Scientist: The target is a DUF3630 family protein from Alteromonadaceae: MQNLTKEDIQQHAVVNEQSVEIRVALPLTPLKTQQWAEKFCGLFDFKLSETDWGADRFQAVITANKGDTDLQCMLCIEWLCEAIWLEPIGTQQSPSIILNYLIQQ

The starting binder is an antibody Fv, with its heavy chain (HC) and light chain (LC) each numbered sequentially: VH: EVQLVQSGAEVKKPGSSVKVSCKASGGSFDSSAFSWVRQAPGQGLEWMGAIVLIFGSANYAQKFQGRVTITADESTSTAYMELSSLRSEDTAVYYCARRILGLTKLSYWGQGTLVTVSS VL: NFMLTQPHSVSESPGKTVTISCTRSSGKITHSRIQWYQQRPGSAPTTVIYEDDKRPSGVPDRFSGSIDSSSNSASLTISGLKTEDEADYYCQSYQRGRSAVIFGGGTKLTVL

This is the structural model for those sequences.
């Protein structure tokens, strides 16, 4: 079972030019990946939608509409490069906005 | 300890196919990613594709689409690469490279398999 | 996909230090982790650096890796050169978002 906590995410999230990387252990099965995504979204009050699977990739649209926040990003997991990251969706989003949202929760 | 042992050298005619095996020992096989990388004489390393065993499906470099198939057999702990419609420029040493996802981030390499394509 | 550009060859005397560069053509070098492989003539590659700067067990500490964001490059540094270090060296990264592996063109190190 993954020990996914809000604190671990906040401690290991970093901006990398085009995205927010989340430097934690990857889920290692499709079932655990779905559970990971649902847990992550629950911890940070995201709604999870539009999931898509590739040969080495999971992605989903996640949205937060909380207080003055109106945030939309793509949650991405790739196993070959062992990476989890969030990409902004839309021209009014940025990696810094995503990171600030994660840290303030 | 992780060890990868590949099948022996092969001589093939143009238009035929070759299937190279890579038997793995050590570590969890089913959380592995296996890449296939080739090296033509005097040339650098060229990635052909990979299979990530979590999903049992493969990605291929665009250059090899339609000609390469990468598979794995958990019961024998063996990864395979099959290259079809061989040409003389496919003469190369073919390497498998393994990562055990979640436990180690090191790549482990097989000894290589020479495939010679000649008329 | 991006390219990783390495010098074709470098040479240096035993006991000296050499640095092999690996420059990323598009996107930031920090976007994905960098591996370095050593390949002696007639042998399979072996990992000498992984995740930018980490050494596998058994690799001497005279091998080191580093990242330079300002030049958008990674470097492999080998100090106290020995004749046994004569080999080809490849950097490698991932094209994140496309599940692809990218190799540099390779650098032949000659120890004179």
């Amino acid at each position: 079972m993954q020990n996914l906590t809000k604190e671990d995410i906040q401690q290991h999230a970093v901006v990398n030019e085009q995205s927010v990387e989340i430097r934690v252990a990857l889920p290692l099965t499709p079932l655990k990946t779905q559970q990971w995504a649902e847990k992550f979204c629950g911890l940070f009050d995201f709604k999870l939608s539009e999931t898509d699977w590739g040969a080495d990739r999971f992605q989903a649209v996640i949205t937060a509409n909380k207080g003055d926040t109106d945030l939309q990003c793509m949650l991405c997991i790739e196993w070959l490069c062992e990476a989890i990251w969030l990409e902004p969706i839309g021209t009014q989003q940025s990696p810094s906005i995503i990171l600030n949202y994660l840290i303030q929760q | 300890e992780v060890q990868l042992v590949q099948s022996g050298a092969e001589v093939k005619k143009p238009g035929s196919s070759v299937k190279v095996s890579c038997k793995a020992s050590g570590g969890s096989f089913d959380s592995s990613a296996f890449s296939w990388v080739r090296q033509a004489p005097g040339q650098g390393l060229e990635w052909m594709g990979a299979i990530v065993l979590i999903f049992g499906s493969a990605n291929y470099a665009q250059k090899f689409q339609g000609r390469v198939t990468i598979t794995a057999d958990e019961s024998t702990s063996t990864a395979y690469m099959e290259l079809s419609s061989l040409r003389s420029e496919d003469t190369a040493v073919y390497y498998c490279a393994r990562r055990i996802l979640g436990l180690t981030k090191l790549s482990y390499w097989g000894q290589g398999t020479l495939v010679t394509v000649s008329s | 996909n991006f390219m990783l550009t390495q010098p074709h060859s470098v040479s240096e005397s035993p006991g000296k230090t050499v640095t092999i560069s690996c420059t990323r053509s598009s996107g930031k070098i920090t976007h994905s982790r960098i591996q370095w492989y050593q390949q002696r003539p007639g042998s399979a590659p072996t990992t000498v650096i992984y995740e930018d700067d980490k050494r596998p067990s058994g690799v001497p500490d005279r091998f080191s890796g580093s990242i330079d964001s300002s030049s958008n490059s990674a470097s492999l540094t080998i100090s106290g050169l020995k004749t046994e270090d004569e080999a080809d060296y490849y950097c490698q990264s991932y094209q994140r978002g496309r599940s692809a592996v990218i190799f540099g063109g390779g650098t032949k190190l000659t120890v004179l």

Colleague: Every structure here, like every gain, loss or tie, is a computational estimate rather than a measurement.

Scientist: How would LC Y94D change engagement with the target?

Colleague: Predicted engagement is about the same, so the starting design stays as the reference, our best so far. LC Tyr94 rests against the target's Leu80 and Cys81, while the shorter aspartate keeps only Cys81. HC Val52 picks up Leu80, which may compensate.

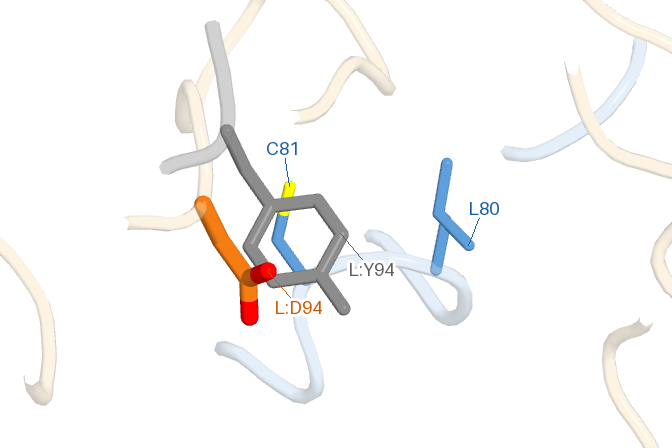
LC Y94D beside Leu80 and Cys81, with the old side chain gray, the new one orange and target residues blue. Only one of the repeated predictions is pictured each time, with dashes for its possible hydrogen bonds; the text goes by what most predictions agree on, which may be fewer bonds.

Scientist: Should HC N59F be avoided?

Colleague: No, it boosts predicted binding, and this variant becomes the reference. The asparagine only grazes the target's Ala55 and Asp56, whereas phenylalanine lies against both and reaches Leu80. Covering that nonpolar side chain with a ring probably outweighs the packing lost by HC Ala50 and HC Val52.

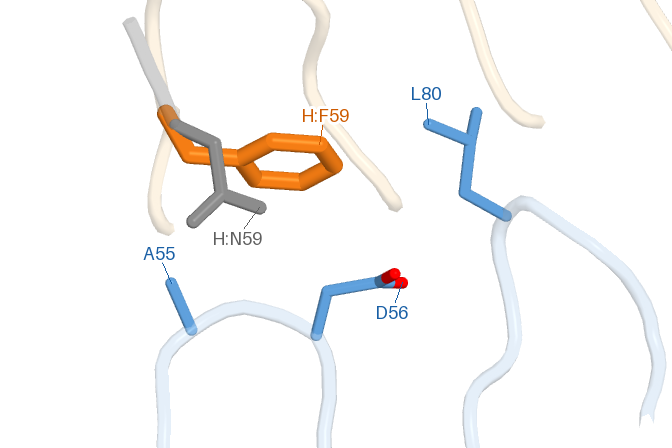
HC N59F with target Ala55, Asp56 and Leu80.

Scientist: Does LC H31S + LC R96K render the binder less effective?

Colleague: No, it is modelled as about equally effective, and neither swap is kept. Serine loses the hydrogen bond from the LC His31 backbone to target Asn16. Lysine preserves arginine's contacts with target Ser19, Cys81, Ala83 and Trp85 and adds a salt bridge to Glu21, so gains and losses may cancel.

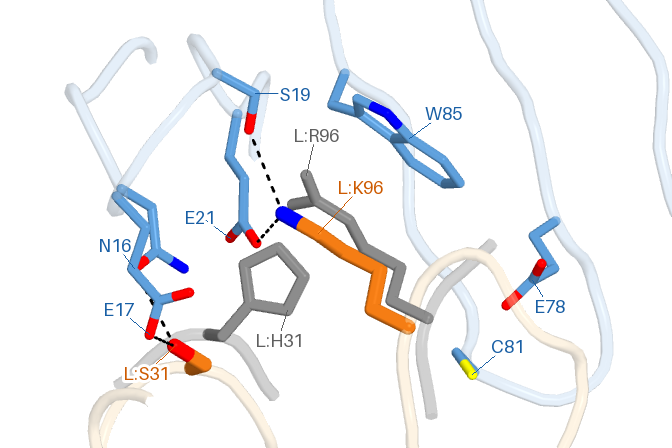
LC H31S + LC R96K with target Asn16, Glu17, Ser19, Glu21, Glu78, Cys81 and Trp85.

Scientist: Say whether HC F55L hurts or helps.

Colleague: It helps in the prediction and joins the reference. Leucine keeps the ring's contacts with target Trp53 and Trp79 but trades Pro30 for Asp56. A smaller, branched hydrophobic side chain may fit better beside the tryptophans.

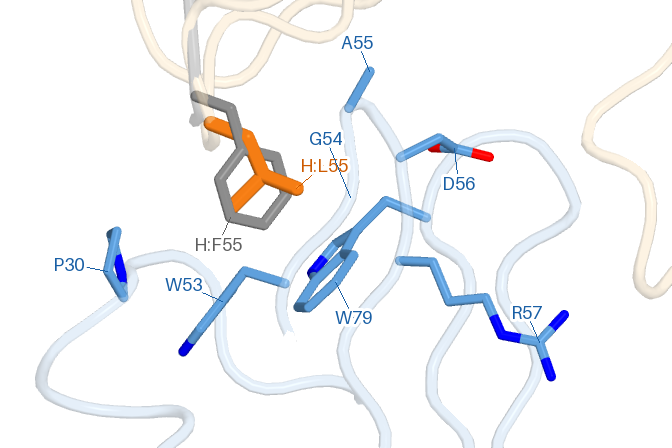
HC F55L with target residues including Pro30, Trp53, Asp56 and Trp79.

Scientist: I wonder whether HC I54F + LC Q95P makes a weaker binder.

Colleague: A stronger one is predicted, in fact, and both swaps carry forward. Phenylalanine retains isoleucine's contacts with target Leu28, Thr29 and Trp79 and adds Pro30, a natural partner for an aromatic ring. LC Pro95 hardly meets the target but may stiffen its loop, where LC Arg96 gains hydrogen bonds to the backbone of target Asn16 and Glu17. Neither swap can be credited alone.

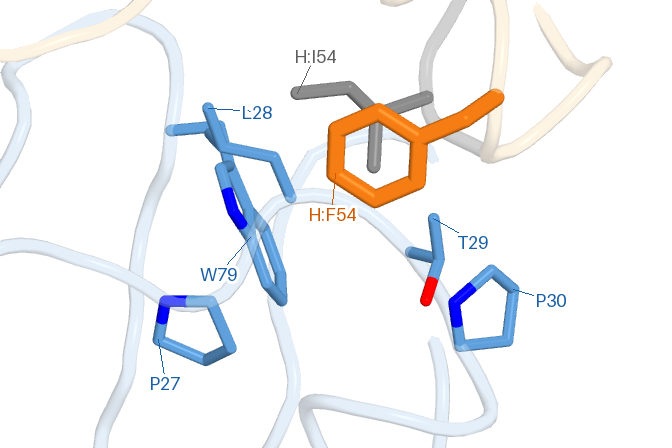
HC I54F with target Pro27, Leu28, Thr29, Pro30 and Trp79.

Scientist: How would HC F54W change engagement?

Colleague: It weakens computed engagement, so phenylalanine stays. Tryptophan covers the same residues and even hydrogen-bonds to the backbone of target Leu28. However, LC Arg96 loses its salt bridge to target Glu21, and LC Arg33 approaches the like-charged target Arg23. The bulkier ring may shift how the antibody sits.

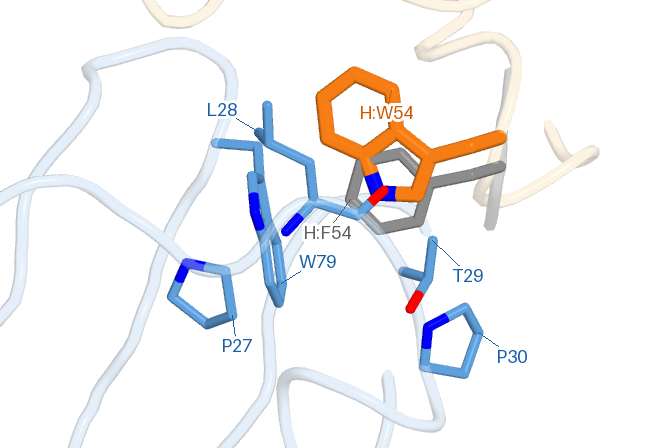
HC F54W with target Pro27, Leu28, Thr29, Pro30 and Trp79.

Scientist: Should HC V52I be avoided?

Colleague: Not necessarily; it is predicted to be neutral, and the reference stands. Isoleucine stays against target Trp79 and, with its extra carbon, reaches Asp56, while LC Ser99 loses a hydrogen bond to target Glu78. There seems to be room for the added bulk but little reward.

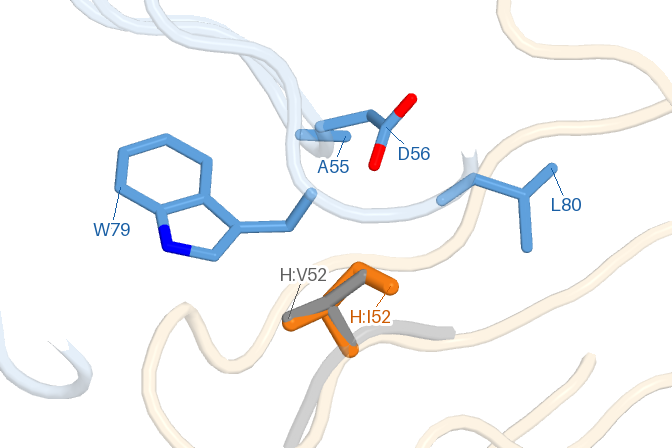
HC V52I with target Ala55, Asp56, Trp79 and Leu80.

Scientist: Does LC G97N make the binder less effective?

Colleague: No, it is expected to bind about equally well, and glycine stays. Asparagine keeps the backbone hydrogen bond to target Glu78, adds bonds to Arg57 and Glu87, and leans on Trp85. Those polar bonds may only repay the cost of displacing water.

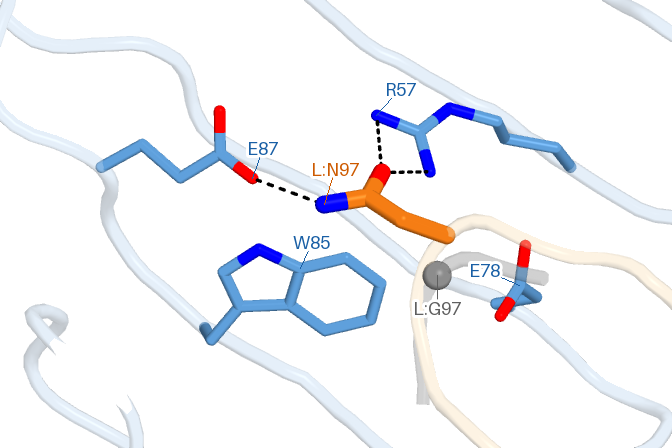
LC G97N with target Arg57, Glu78, Trp85 and Glu87.

Scientist: Tell me whether HC F54I + HC R99H hurts or helps.

Colleague: It hurts predicted binding and is set aside. Isoleucine gives up target Pro30. HC Arg99 forms a salt bridge with target Glu82 and a hydrogen bond to the Leu80 backbone; the shorter, mostly uncharged histidine loses both, though it hydrogen-bonds to Glu82. Either swap could be responsible.

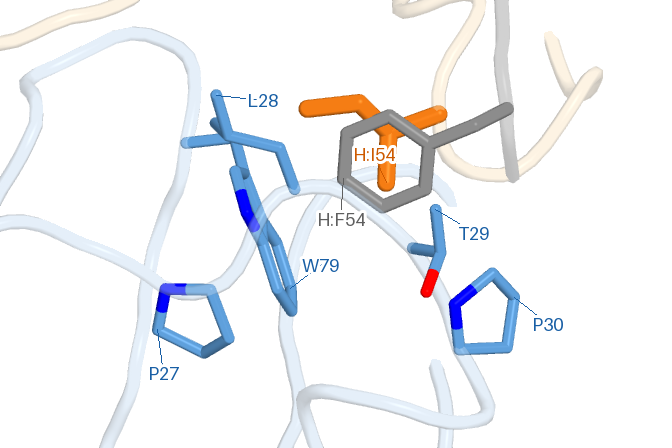
HC F54I with target Pro27, Leu28, Thr29, Pro30 and Trp79.

Scientist: Might HC A58L make this a weaker binder?

Colleague: Yes, a far weaker one by prediction, so alanine stays. It only brushes target Ala55, and leucine makes no lasting contact. Yet HC Ser57 and HC Phe59 both lose their packing against Ala55, and HC Val52 moves from target Trp79 to Leu80. The larger side chain probably disturbs this loop, CDR-H2.

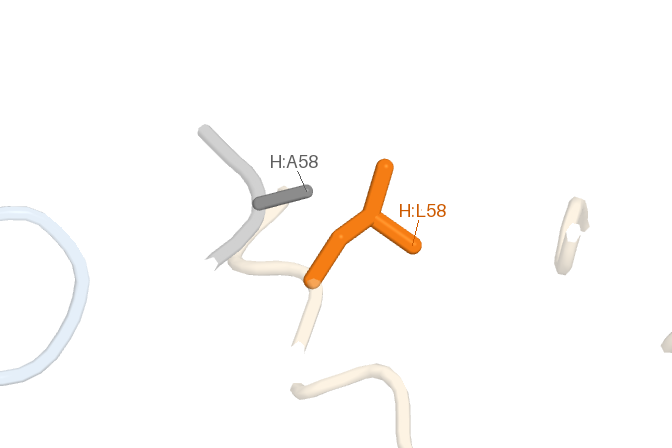
HC A58L, with no target residue close enough to be drawn.

Scientist: How would LC Y94V alter engagement?

Colleague: Modelled engagement is essentially unchanged, and the reference holds. Valine sits against target Leu80 and Cys81 as tyrosine does, suggesting that the ring is dispensable. LC Ser99 loses its hydrogen bonds to target Glu78 without an evident net cost.

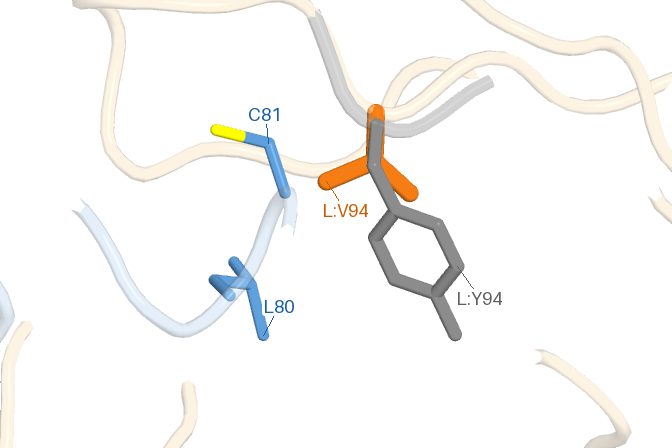
LC Y94V with target Leu80 and Cys81.

Scientist: Is HC S31R a swap to avoid?

Colleague: Not necessarily; it computes as neutral and is not adopted. Serine scarcely reaches target Leu28, while the longer arginine lies against it. Restraining such a flexible side chain may cost as much as the contact returns.

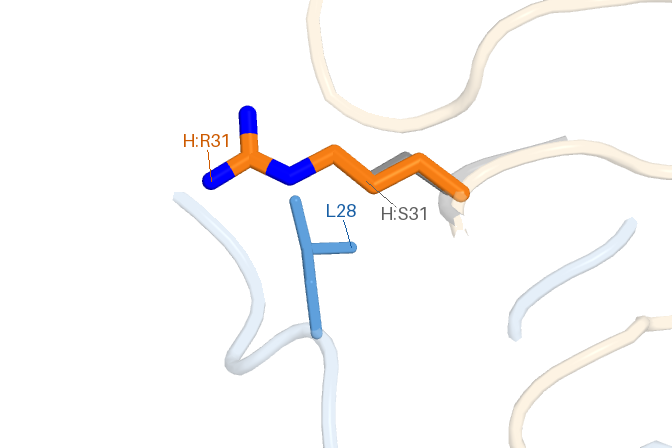
HC S31R with target Leu28.

Scientist: Does HC L55M + HC L103V leave the binder less effective?

Colleague: No, predicted binding is comparable, so both leucines remain. Methionine keeps target Trp53 and Trp79 but lets go of Asp56, and valine loses only a glancing contact with target Glu82. Nonpolar cover of the tryptophans survives, which may explain the tie.

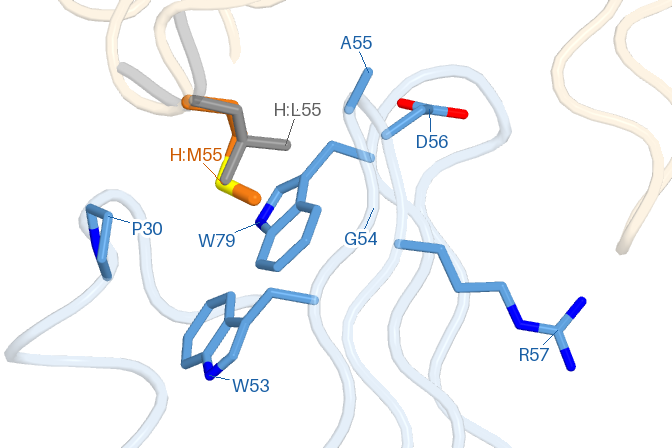
HC L55M with target residues including Trp53, Asp56 and Trp79.

Scientist: Say whether HC F59Y + HC R99K hurts or helps.

Colleague: It is predicted to hurt, and neither swap is kept. Their own contacts don't explain it: tyrosine keeps the ring's packing and adds a hydrogen bond to target Asp56, while lysine preserves arginine's bonds to target Leu80 and Glu82. HC Lys105 does lose its salt bridge to Glu82, but the blame cannot be assigned to one swap.

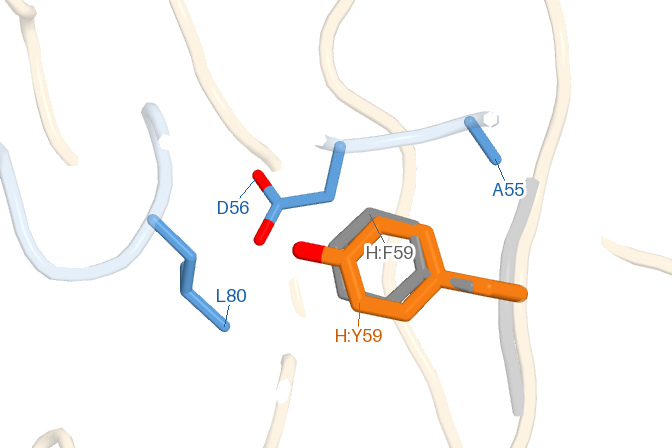
HC F59Y with target Ala55, Asp56 and Leu80.

Scientist: I wonder whether LC P95Q + LC S99N gives a weaker binder.

Colleague: Yes, weaker as modelled, so the reference is unchanged. LC Ser99 hydrogen-bonds to target Asp56 and Glu78, which asparagine merely skims. Glutamine loses proline's faint contacts, and LC Arg96 loses its bonds to the backbone of target Asn16 and Glu17. A looser loop, the missing hydroxyl or both could be the cause.

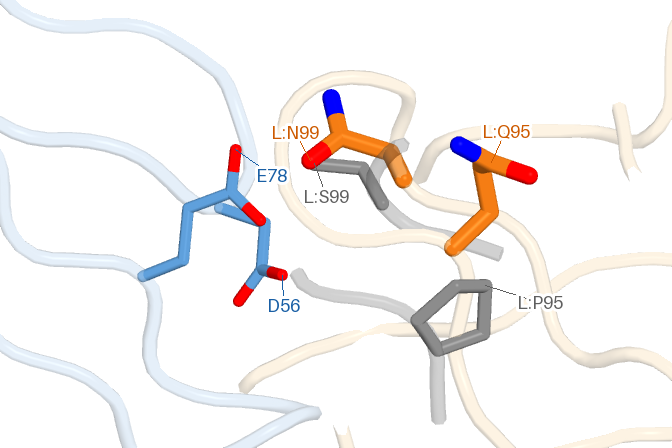
LC P95Q + LC S99N with target Asp56 and Glu78.

Scientist: How would HC F54E change engagement?

Colleague: It weakens predicted engagement and is dropped. Phenylalanine spans target Leu28, Thr29, Pro30 and Trp79, but glutamate holds only Leu28. A charged carboxylate is probably a poor match for this largely nonpolar patch.

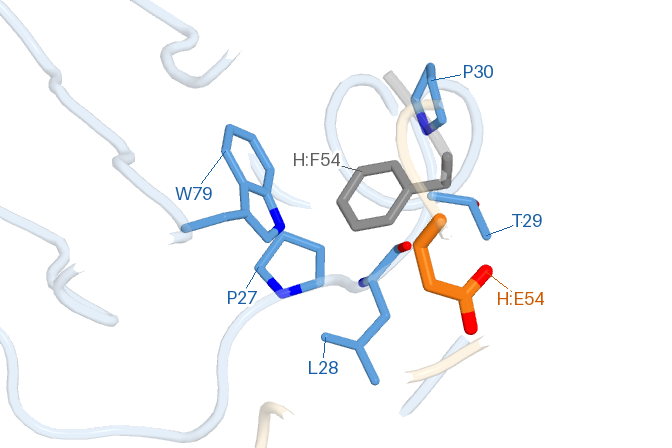
HC F54E with target Pro27, Leu28, Thr29, Pro30 and Trp79.

Scientist: Should HC A58K + HC L101G be avoided?

Colleague: Yes, predicted binding drops sharply, and the reference stays. Lysine loses alanine's light touch on target Ala55. Glycine removes leucine's packing against target Glu82, which also loses its bonds to HC Gly102 and HC Lys105. Bulk at HC position 58 may again be harmful, though this variant cannot separate that from the change to glycine.

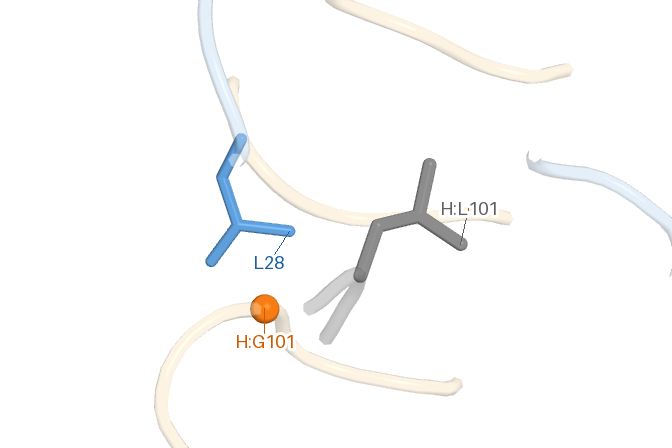
HC L101G near target Leu28, with the old binder laid onto the new pose.

Scientist: Which design is best overall?

Colleague: The one carrying HC I54F + HC F55L + HC N59F + LC Q95P. It is predicted to bind far better than the start, with a confidently modelled interface: VH: EVQLVQSGAEVKKPGSSVKVSCKASGGSFDSSAFSWVRQAPGQGLEWMGAIVLFLGSAFYAQKFQGRVTITADESTSTAYMELSSLRSEDTAVYYCARRILGLTKLSYWGQGTLVTVSS VL: NFMLTQPHSVSESPGKTVTISCTRSSGKITHSRIQWYQQRPGSAPTTVIYEDDKRPSGVPDRFSGSIDSSSNSASLTISGLKTEDEADYYCQSYPRGRSAVIFGGGTKLTVL

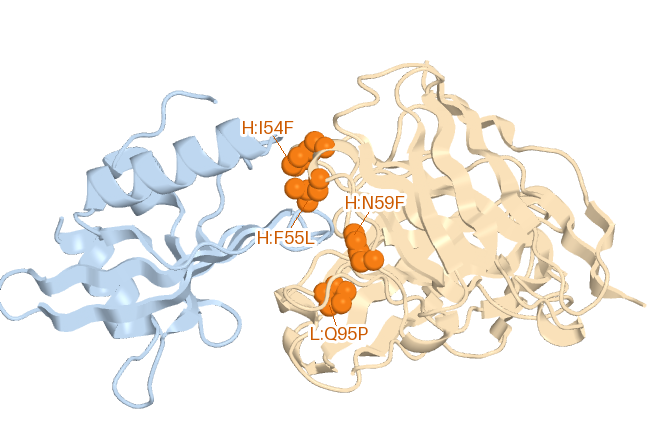
The whole final complex, with the target pale blue, the binder pale orange and side chains that differ from the start as orange spheres.

Scientist: What does this target want from a binder?

Colleague: The predictions favor hydrophobic side chains of the right size in CDR-H2: HC Phe54 over target Leu28, Thr29, Pro30 and Trp79, HC Leu55 beside target Trp53 and Trp79, and HC Phe59 across target Ala55, Asp56 and Leu80.

They also favor positive or hydrogen-bonding partners for the target's acids. HC Arg99 and HC Lys105 pair with target Glu82, with HC Leu101 packed alongside. A long, positive side chain at LC position 96 reaches target Ser19 and Glu21, and the small LC Ser99 bonds to target Asp56 and Glu78, in a loop that LC Pro95 may steady. Support for these comes from contacts and paired swaps, so it is less certain.

HC positions 31 and 52 and LC positions 94 and 97 tolerate the swaps tried without gaining from them. The predictions argue against tryptophan or glutamate at HC position 54 and, most strongly, against a bulky replacement for HC Ala58, even though that residue hardly meets the target.